# Antibody Fv variants against a bacterial DOPA 4,5-dioxygenase family protein

The target is a bacterial protein of the DOPA 4,5-dioxygenase family, and the binder is an antibody Fv. All structures are predicted, and every binding outcome is computed from them rather than measured.

Target sequence: MTIENYHAHIYYDDANRHIAEALREEIEQRFVMRMGRWREKPVGPHPQAMFQVAFENDVFARIVPWLLINRRGLDILIHPNTGSSLGDHTDHAIWLGNKLRLRLDELDNAS

Starting design: VH: EVQLVQSGAEVKKPGASVKVSCKASGYTFTKHNIHWVRQAPGQGLEWIGGIFPGDGYTKYRQKFQGRVTMTADTSTSTVYMELSSLRSEDTAVYYCARIIMLSGGGKIQKGRNVWGQGTLVTVSS VL: DVQVTQSPSSLSASVGDRVTITCRSSQSLYEEFFGDSLSWYLHKPGKAPQLLIYEADNRFSGVPDRFSGSGSGTDFTLTISSLQPEDFATYYCMQLHSNPFTFGQGTKVEIK

Predicted complex (target, then binder):
Amino acid sequence: MTIENYHAHIYYDDANRHIAEALREEIEQRFVMRMGRWREKPVGPHPQAMFQVAFENDVFARIVPWLLINRRGLDILIHPNTGSSLGDHTDHAIWLGNKLRLRLDELDNAS
Amino acid sequence: EVQLVQSGAEVKKPGASVKVSCKASGYTFTKHNIHWVRQAPGQGLEWIGGIFPGDGYTKYRQKFQGRVTMTADTSTSTVYMELSSLRSEDTAVYYCARIIMLSGGGKIQKGRNVWGQGTLVTVSS
Amino acid sequence: DVQVTQSPSSLSASVGDRVTITCRSSQSLYEEFFGDSLSWYLHKPGKAPQLLIYEADNRFSGVPDRFSGSGSGTDFTLTISSLQPEDFATYYCMQLHSNPFTFGQGTKVEIK
């Protein structure tokens, strides 16, 4: 099983979207990564609004510790991409903050 | 106003090294990546790599790994790119830049994409 | 590496002409959550490159509306609807989908 890259999903709601905006800008400016679109409504397995970040394996040791201490209370799912979408969102997942209840039967809708 | 100001042109012999500076102003130096891009005569633009001045992390294009070193001096808000074992094909204009890594749409302010004026490095025997 | 290839390599045009430049990627630059990670730049000798279009079709701040981008996936187009004297330059597409980031070989737009 090979990790091709990682995704981080930063979840927010209407009350803290401005925090998510500030965090997103800081991530983009600080790391070499691929910044995903805002998803203002639940999509695929994700139970609330979020944006995602894709990053390569060599960024993991920099971005993950940074998110741990700079997430400003936002909940974050971090997972590898191994070709096993279900395993990546369950057994292989890291949660920062609260673990959200994913809609696992919706995984194909998130692609 | 965000600005990147580079050091002047250099002429080098094959086998030497060159160190180009890029002084930043108008923003918090330690919070933003700086990238280096070059253009050889008659060629397109080529990304070399980048540095995050806040912690000194660097990422280089594999082609340059082993010959390029990027450093940052936070006391002077200056990034340096050093290229060693120069060859004639390293003759190029070298740019430092803040490059937008955006996807997902939306309007971007001008300070998010700023390039230095370029530094000509000529490698000749 | 992801390669992007421009067409044509050069063209001659007059002020007021409509100019079309294409960029083809060796693999799709589109992903649902990321959009199309392709930018267009203008470059004049002795000047820094200038960003025109990002994410395939978004005009960068201050760029005149005669510049537009279109396309998705592997095929992208930059259009200048009415060429002005200051538009004679070399144009590059750049993919930001995968490291290393790569530029097209450039399209030189010359006065006829």

Residues are numbered sequentially along each chain, not by an antibody scheme.

In the starting design, heavy-chain CDR-H1 and CDR-H2 sit against target Q29, R30 and R62, while CDR-H3 reaches target E25, E28 and M35. Light-chain CDR-L1 lies along the target loop from R34 to R39, and CDR-L3 meets target V32, R34 and E56. Each candidate is compared with the baseline, the best design so far.

## 1. Heavy-chain R112L

Heavy-chain R112L yields a binder predicted to grip the target less firmly than the baseline. The arginine forms salt bridges with target E25 and E28, which leucine cannot do. The candidate has no reliable pose, so it is unclear whether the missing charge or the leucine itself is responsible. The baseline stands.

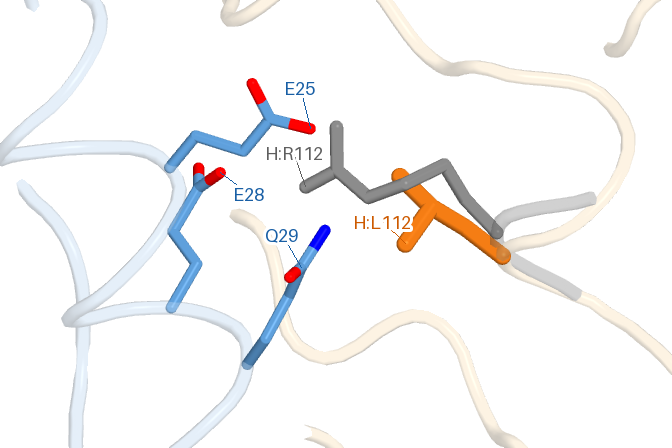
Heavy-chain R112L near target E25, E28 and Q29, with the old side chain gray, the new one orange and target residues blue. Only one of the repeated predictions is pictured each time, with dashes for its possible hydrogen bonds; the text counts only contacts that most of the models share.

## 2. Heavy-chain R112L + light-chain F33Y

This pair makes the design bind worse in the prediction. In the baseline, light-chain F33 shares a backbone hydrogen bond with target R37 and rests against residues including target R39, V43 and M50. Tyrosine adds a hydroxyl to that ring, but the modelled complex is too uncertain to show its contacts. It does not rescue heavy-chain R112L, and neither mutation is kept.

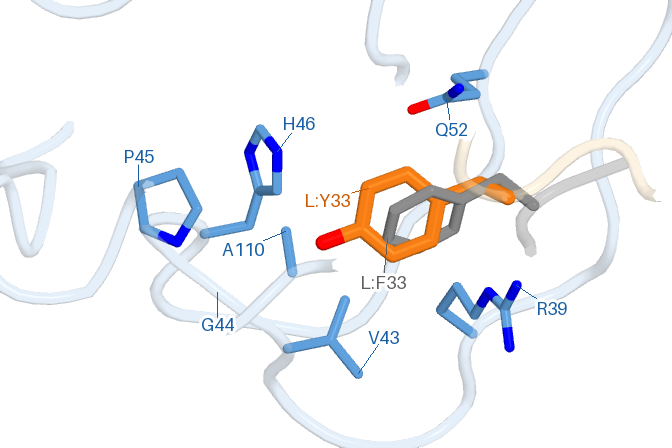
Light-chain F33Y with target R39, V43, Q52 and A110.

## 3. Heavy-chain D55G + S103F

Judged against the baseline, this candidate's predicted hold is looser. Glycine removes the carboxylate that pairs heavy-chain D55 with target R62. Phenylalanine puts a bulky ring where heavy-chain S103 hydrogen-bonds to the backbone of target M35. Either could hurt, and no dependable pose emerges. Both are dropped.

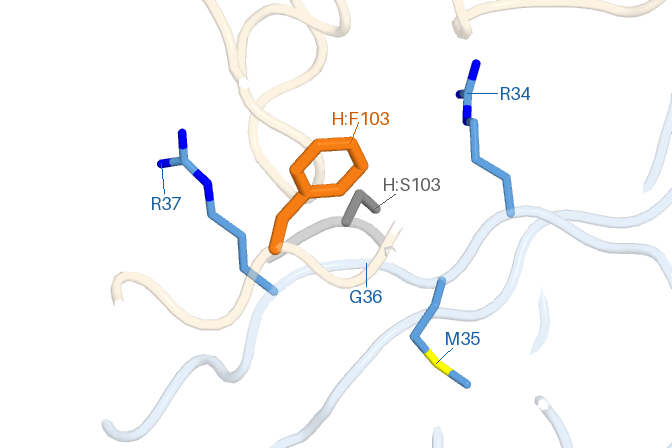
Heavy-chain S103F beside target R34, M35, G36 and R37.

## 4. Light-chain F33G

As a result of light-chain F33G, a great deal of predicted affinity is gained. The ring's packing disappears, but the backbone hydrogen bond with target R37 survives. Elsewhere, heavy-chain D55 gains a salt bridge with target R30, and light-chain E31 and N99 gain hydrogen bonds to target H7 and E56, respectively. Heavy-chain Y57 loses a hydrogen bond to target D58.

Glycine may relieve crowding or let CDR-L1 bend into a better fit, which would mean that even a well-packed side chain can hinder its neighbours. This candidate becomes the baseline.

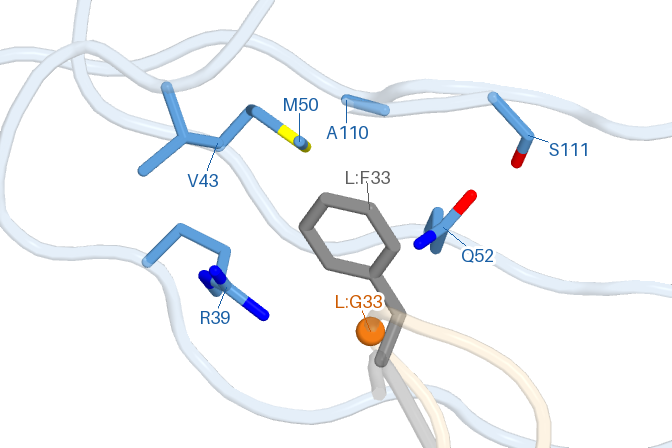
Light-chain F33G with target R39, V43, M50 and Q52.

## 5. Light-chain N99T

The expected effect of light-chain N99T is much stronger binding. In CDR-L3, both asparagine and threonine lie against target E56 and hydrogen-bond to it through backbone and side chain. Hydrogen bonds from heavy-chain M101 to target E28 and from light-chain H97 to target R34 are lost, so the contacts do not explain the gain. Perhaps the branched threonine steadies the loop. The mutation is carried forward.

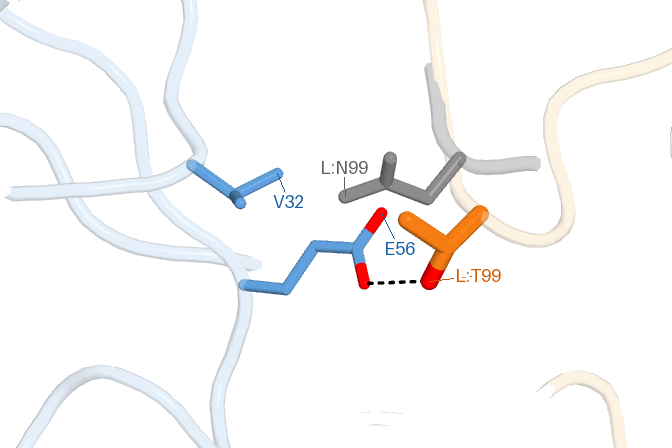
Light-chain N99T next to target V32 and E56.

## 6. Light-chain E32T + F34Y

These mutations yield a binder modelled to grip less firmly than the baseline. Light-chain position 32 only grazes the target with either residue. Light-chain Y34 retains most of the phenylalanine's packing and adds hydrogen bonds to target Q52 and R37, but no longer rests on target H7. Burying a hydroxyl may cost more than it returns, although the lost glutamate charge could also matter. Neither is kept.

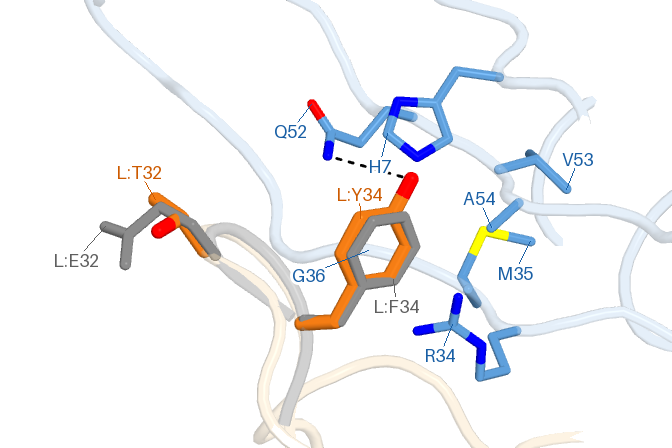
Light-chain E32T + F34Y with target H7, R34, M35, Q52 and A54.

## 7. Heavy-chain F52I

Heavy-chain F52I makes the computed binding far worse. The CDR-H2 phenylalanine lies against target R30, while isoleucine also touches target F31 and V32. However, heavy-chain H32 and N33 lose contacts with target Q29, and heavy-chain D55 loses its salt bridge with target R30. A flat ring probably suits the arginine and positions these neighbours better than a branched side chain. The phenylalanine stays.

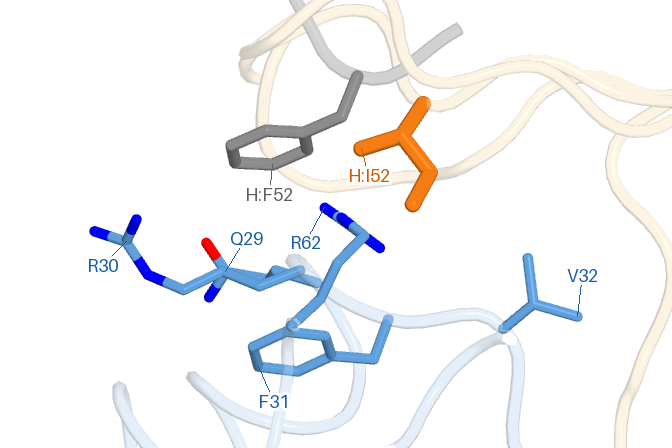
Heavy-chain F52I among target Q29, R30, F31, V32 and R62.

## 8. Heavy-chain G104S + light-chain E32L

Against the baseline, this candidate's predicted hold is neither firmer nor looser. Where heavy-chain G104 only brushes the target, serine hydrogen-bonds to target R24 and the backbone of target G36. Light-chain position 32 remains peripheral as leucine. The new bonds may merely replace bonds to water. The baseline is unchanged.

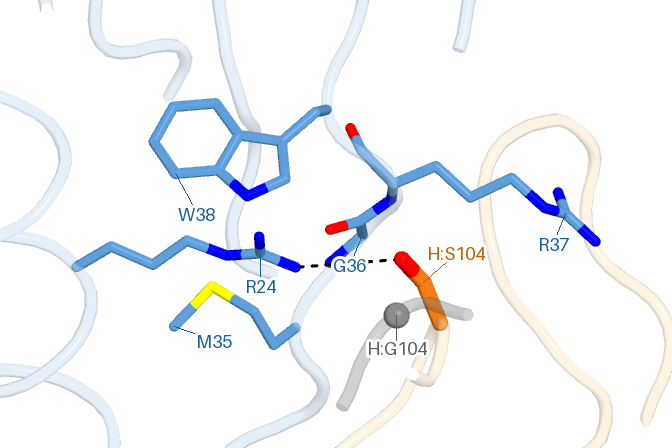
Heavy-chain G104S with target R24, G36 and R37.

## 9. Heavy-chain M101S + R112G

With this pair, predicted affinity is neither gained nor lost. Heavy-chain position 101 makes little contact as methionine or serine, while glycine at 112 gives up the salt bridges with target E25 and E28. Those bridges seem dispensable in this background, unless the serine compensates, so the earlier R112L result may reflect more than lost charge. Neither mutation is adopted.

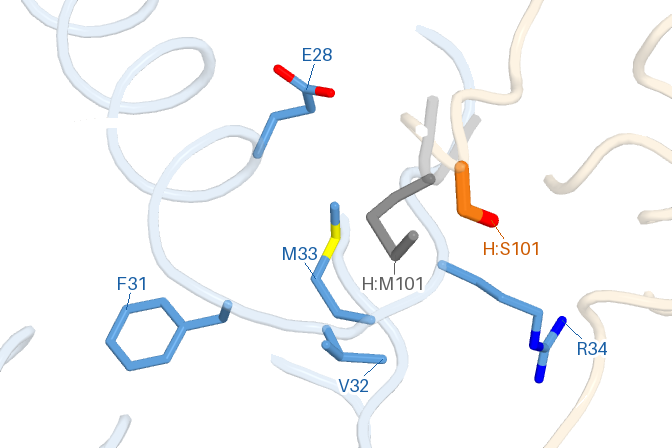
Heavy-chain M101S near target E28, V32 and M33.

## 10. Heavy-chain Y57D + light-chain G33Q

The predicted effect of this pair is much weaker binding. Heavy-chain D57 still lies against target R62, as the tyrosine does, and adds a salt bridge. Light-chain Q33 keeps the backbone bond to target R37 and reaches target R39 and Q52, but light-chain E31 loses its bond to target H7. This fits the idea that light-chain position 33 does best without a side chain, though losing the tyrosine ring may contribute. Both are dropped.

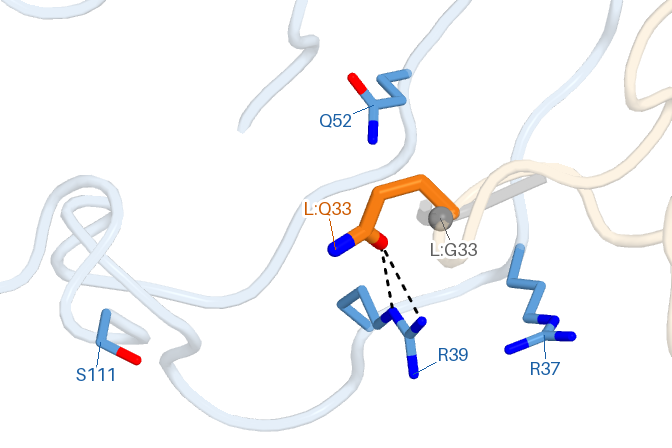
Light-chain G33Q with target R37, R39, Q52 and S111.

## 11. Heavy-chain N33G + Y57G

These glycines yield a binder expected to grip far less firmly than the baseline. They remove the heavy-chain N33 amide, which hydrogen-bonds to the backbone of target Q29 and R30, and the heavy-chain Y57 ring, which leans on target R62. The candidate cannot be placed reliably, and the two losses cannot be separated. The baseline stands.

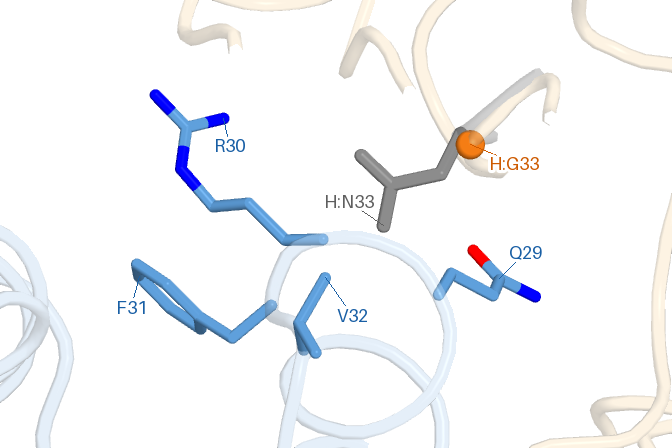
Heavy-chain N33G laid onto the earlier design's pose, beside target Q29, R30, F31 and V32.

## 12. Heavy-chain M101I

Heavy-chain M101I makes no clear difference to computed binding. Methionine skims target E28 and M33, whereas isoleucine settles against target V32, and heavy-chain L102 gains contact with target R34. Together with the serine candidate, this suggests a tolerant position. Methionine is retained.

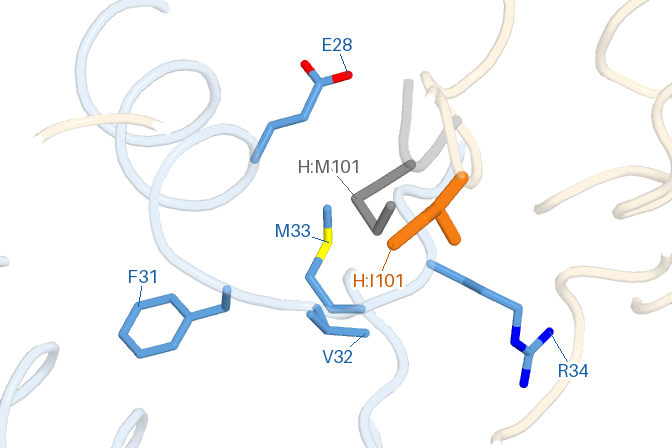
Heavy-chain M101I with target E28, V32, M33 and R34.

## 13. Heavy-chain I100E + light-chain S98F

Judged against the baseline, this candidate's modelled hold is firmer. Heavy-chain I100 scarcely reaches target E28, while the longer, polar glutamate rests against target Q29. Light-chain position 98 only skirts target E56 before and after. Light-chain F34 gains a backbone hydrogen bond to target R37, and light-chain H97 loses one to target R34. Glutamate plausibly suits the polar glutamine, but neither mutation is tested alone. Both enter the baseline.

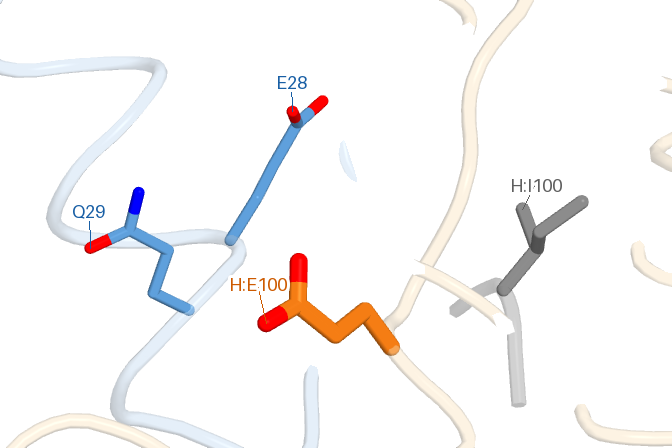
Heavy-chain I100E beside target E28 and Q29.

## 14. Heavy-chain G105E + light-chain F101Y

As a result of these mutations, predicted affinity stays about level. Heavy-chain G105 hydrogen-bonds to target W38 through its own backbone. Glutamate instead bonds to that residue's backbone and lies along target R37 and W38. Light-chain position 101 covers target V32 with either ring. The added contact brings no evident benefit, and the pair is not kept.

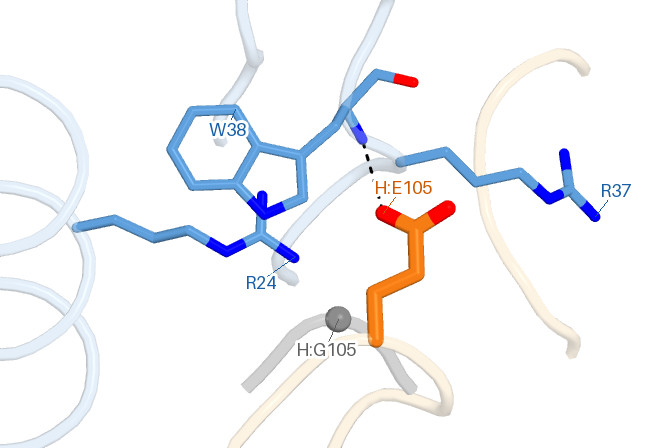
Heavy-chain G105E with target R24, R37 and W38.

## 15. Light-chain G35P + S37E

The expected effect of this CDR-L1 pair is stronger binding. Light-chain position 35 remains at the edge of the interface, while position 37 goes from grazing target R34 to lying against it. Heavy-chain M101 also closes onto target E28. Proline may stiffen the loop, and glutamate may complement the arginine's charge, although it forms no salt bridge in the model. Their separate shares are unknown, and both are carried forward.

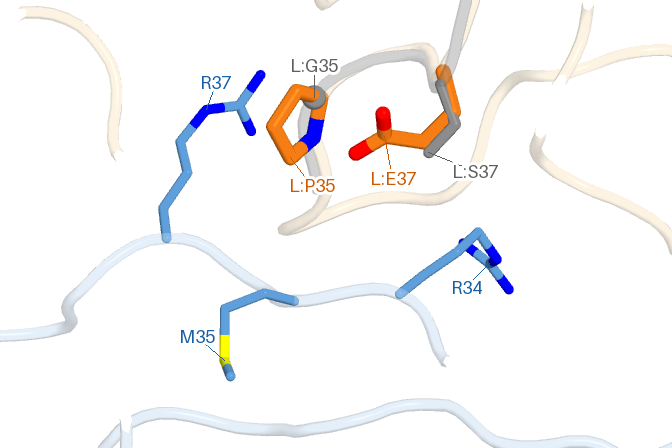
Light-chain G35P + S37E with target R34, M35 and R37.

## The final design and what the target wants

The best design carries heavy-chain I100E and light-chain F33G + G35P + S37E + S98F + N99T. It is predicted to bind far better than the start, with a confidently modelled interface.

Final design: VH: EVQLVQSGAEVKKPGASVKVSCKASGYTFTKHNIHWVRQAPGQGLEWIGGIFPGDGYTKYRQKFQGRVTMTADTSTSTVYMELSSLRSEDTAVYYCARIEMLSGGGKIQKGRNVWGQGTLVTVSS VL: DVQVTQSPSSLSASVGDRVTITCRSSQSLYEEGFPDELSWYLHKPGKAPQLLIYEADNRFSGVPDRFSGSGSGTDFTLTISSLQPEDFATYYCMQLHFTPFTFGQGTKVEIK

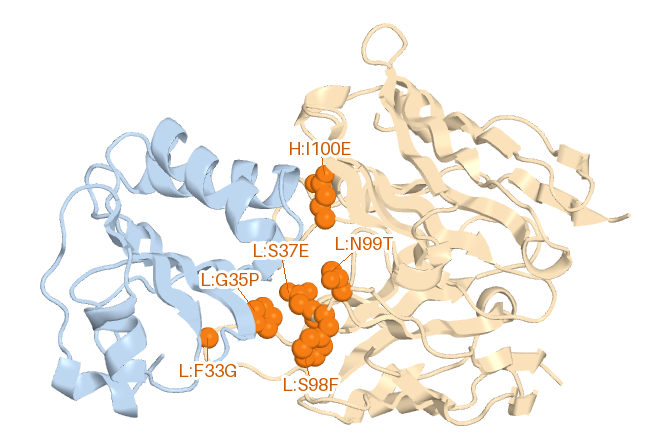
The whole final complex, with the target pale blue, the binder pale orange and side chains that differ from the start as orange spheres.

On the light chain, the predictions most clearly favor glycine at 33, whose backbone pairs with target R37, and threonine at 99, against target E56. Light-chain F34 covers target H7, R34 to G36 and Q52 to A54, while light-chain E31, E37 and H97 surround target R34. Light-chain P35 with E37, and heavy-chain E100 with light-chain F98, are supported only as pairs.

On the heavy chain, the predictions favor an aromatic F52 against target R30. Evidence from paired mutations also supports keeping heavy-chain N33 as a hydrogen-bond donor to the target backbone, heavy-chain D55 and Y57 around target R62, and a small polar residue at heavy-chain 103.

The predictions argue against bulk at light-chain 33, isoleucine at heavy-chain 52 and leucine at heavy-chain 112. Extra contacts at heavy-chain 101, 104 and 105 bring no clear computed gain, so this target appears to reward well-fitting loops more than added contact.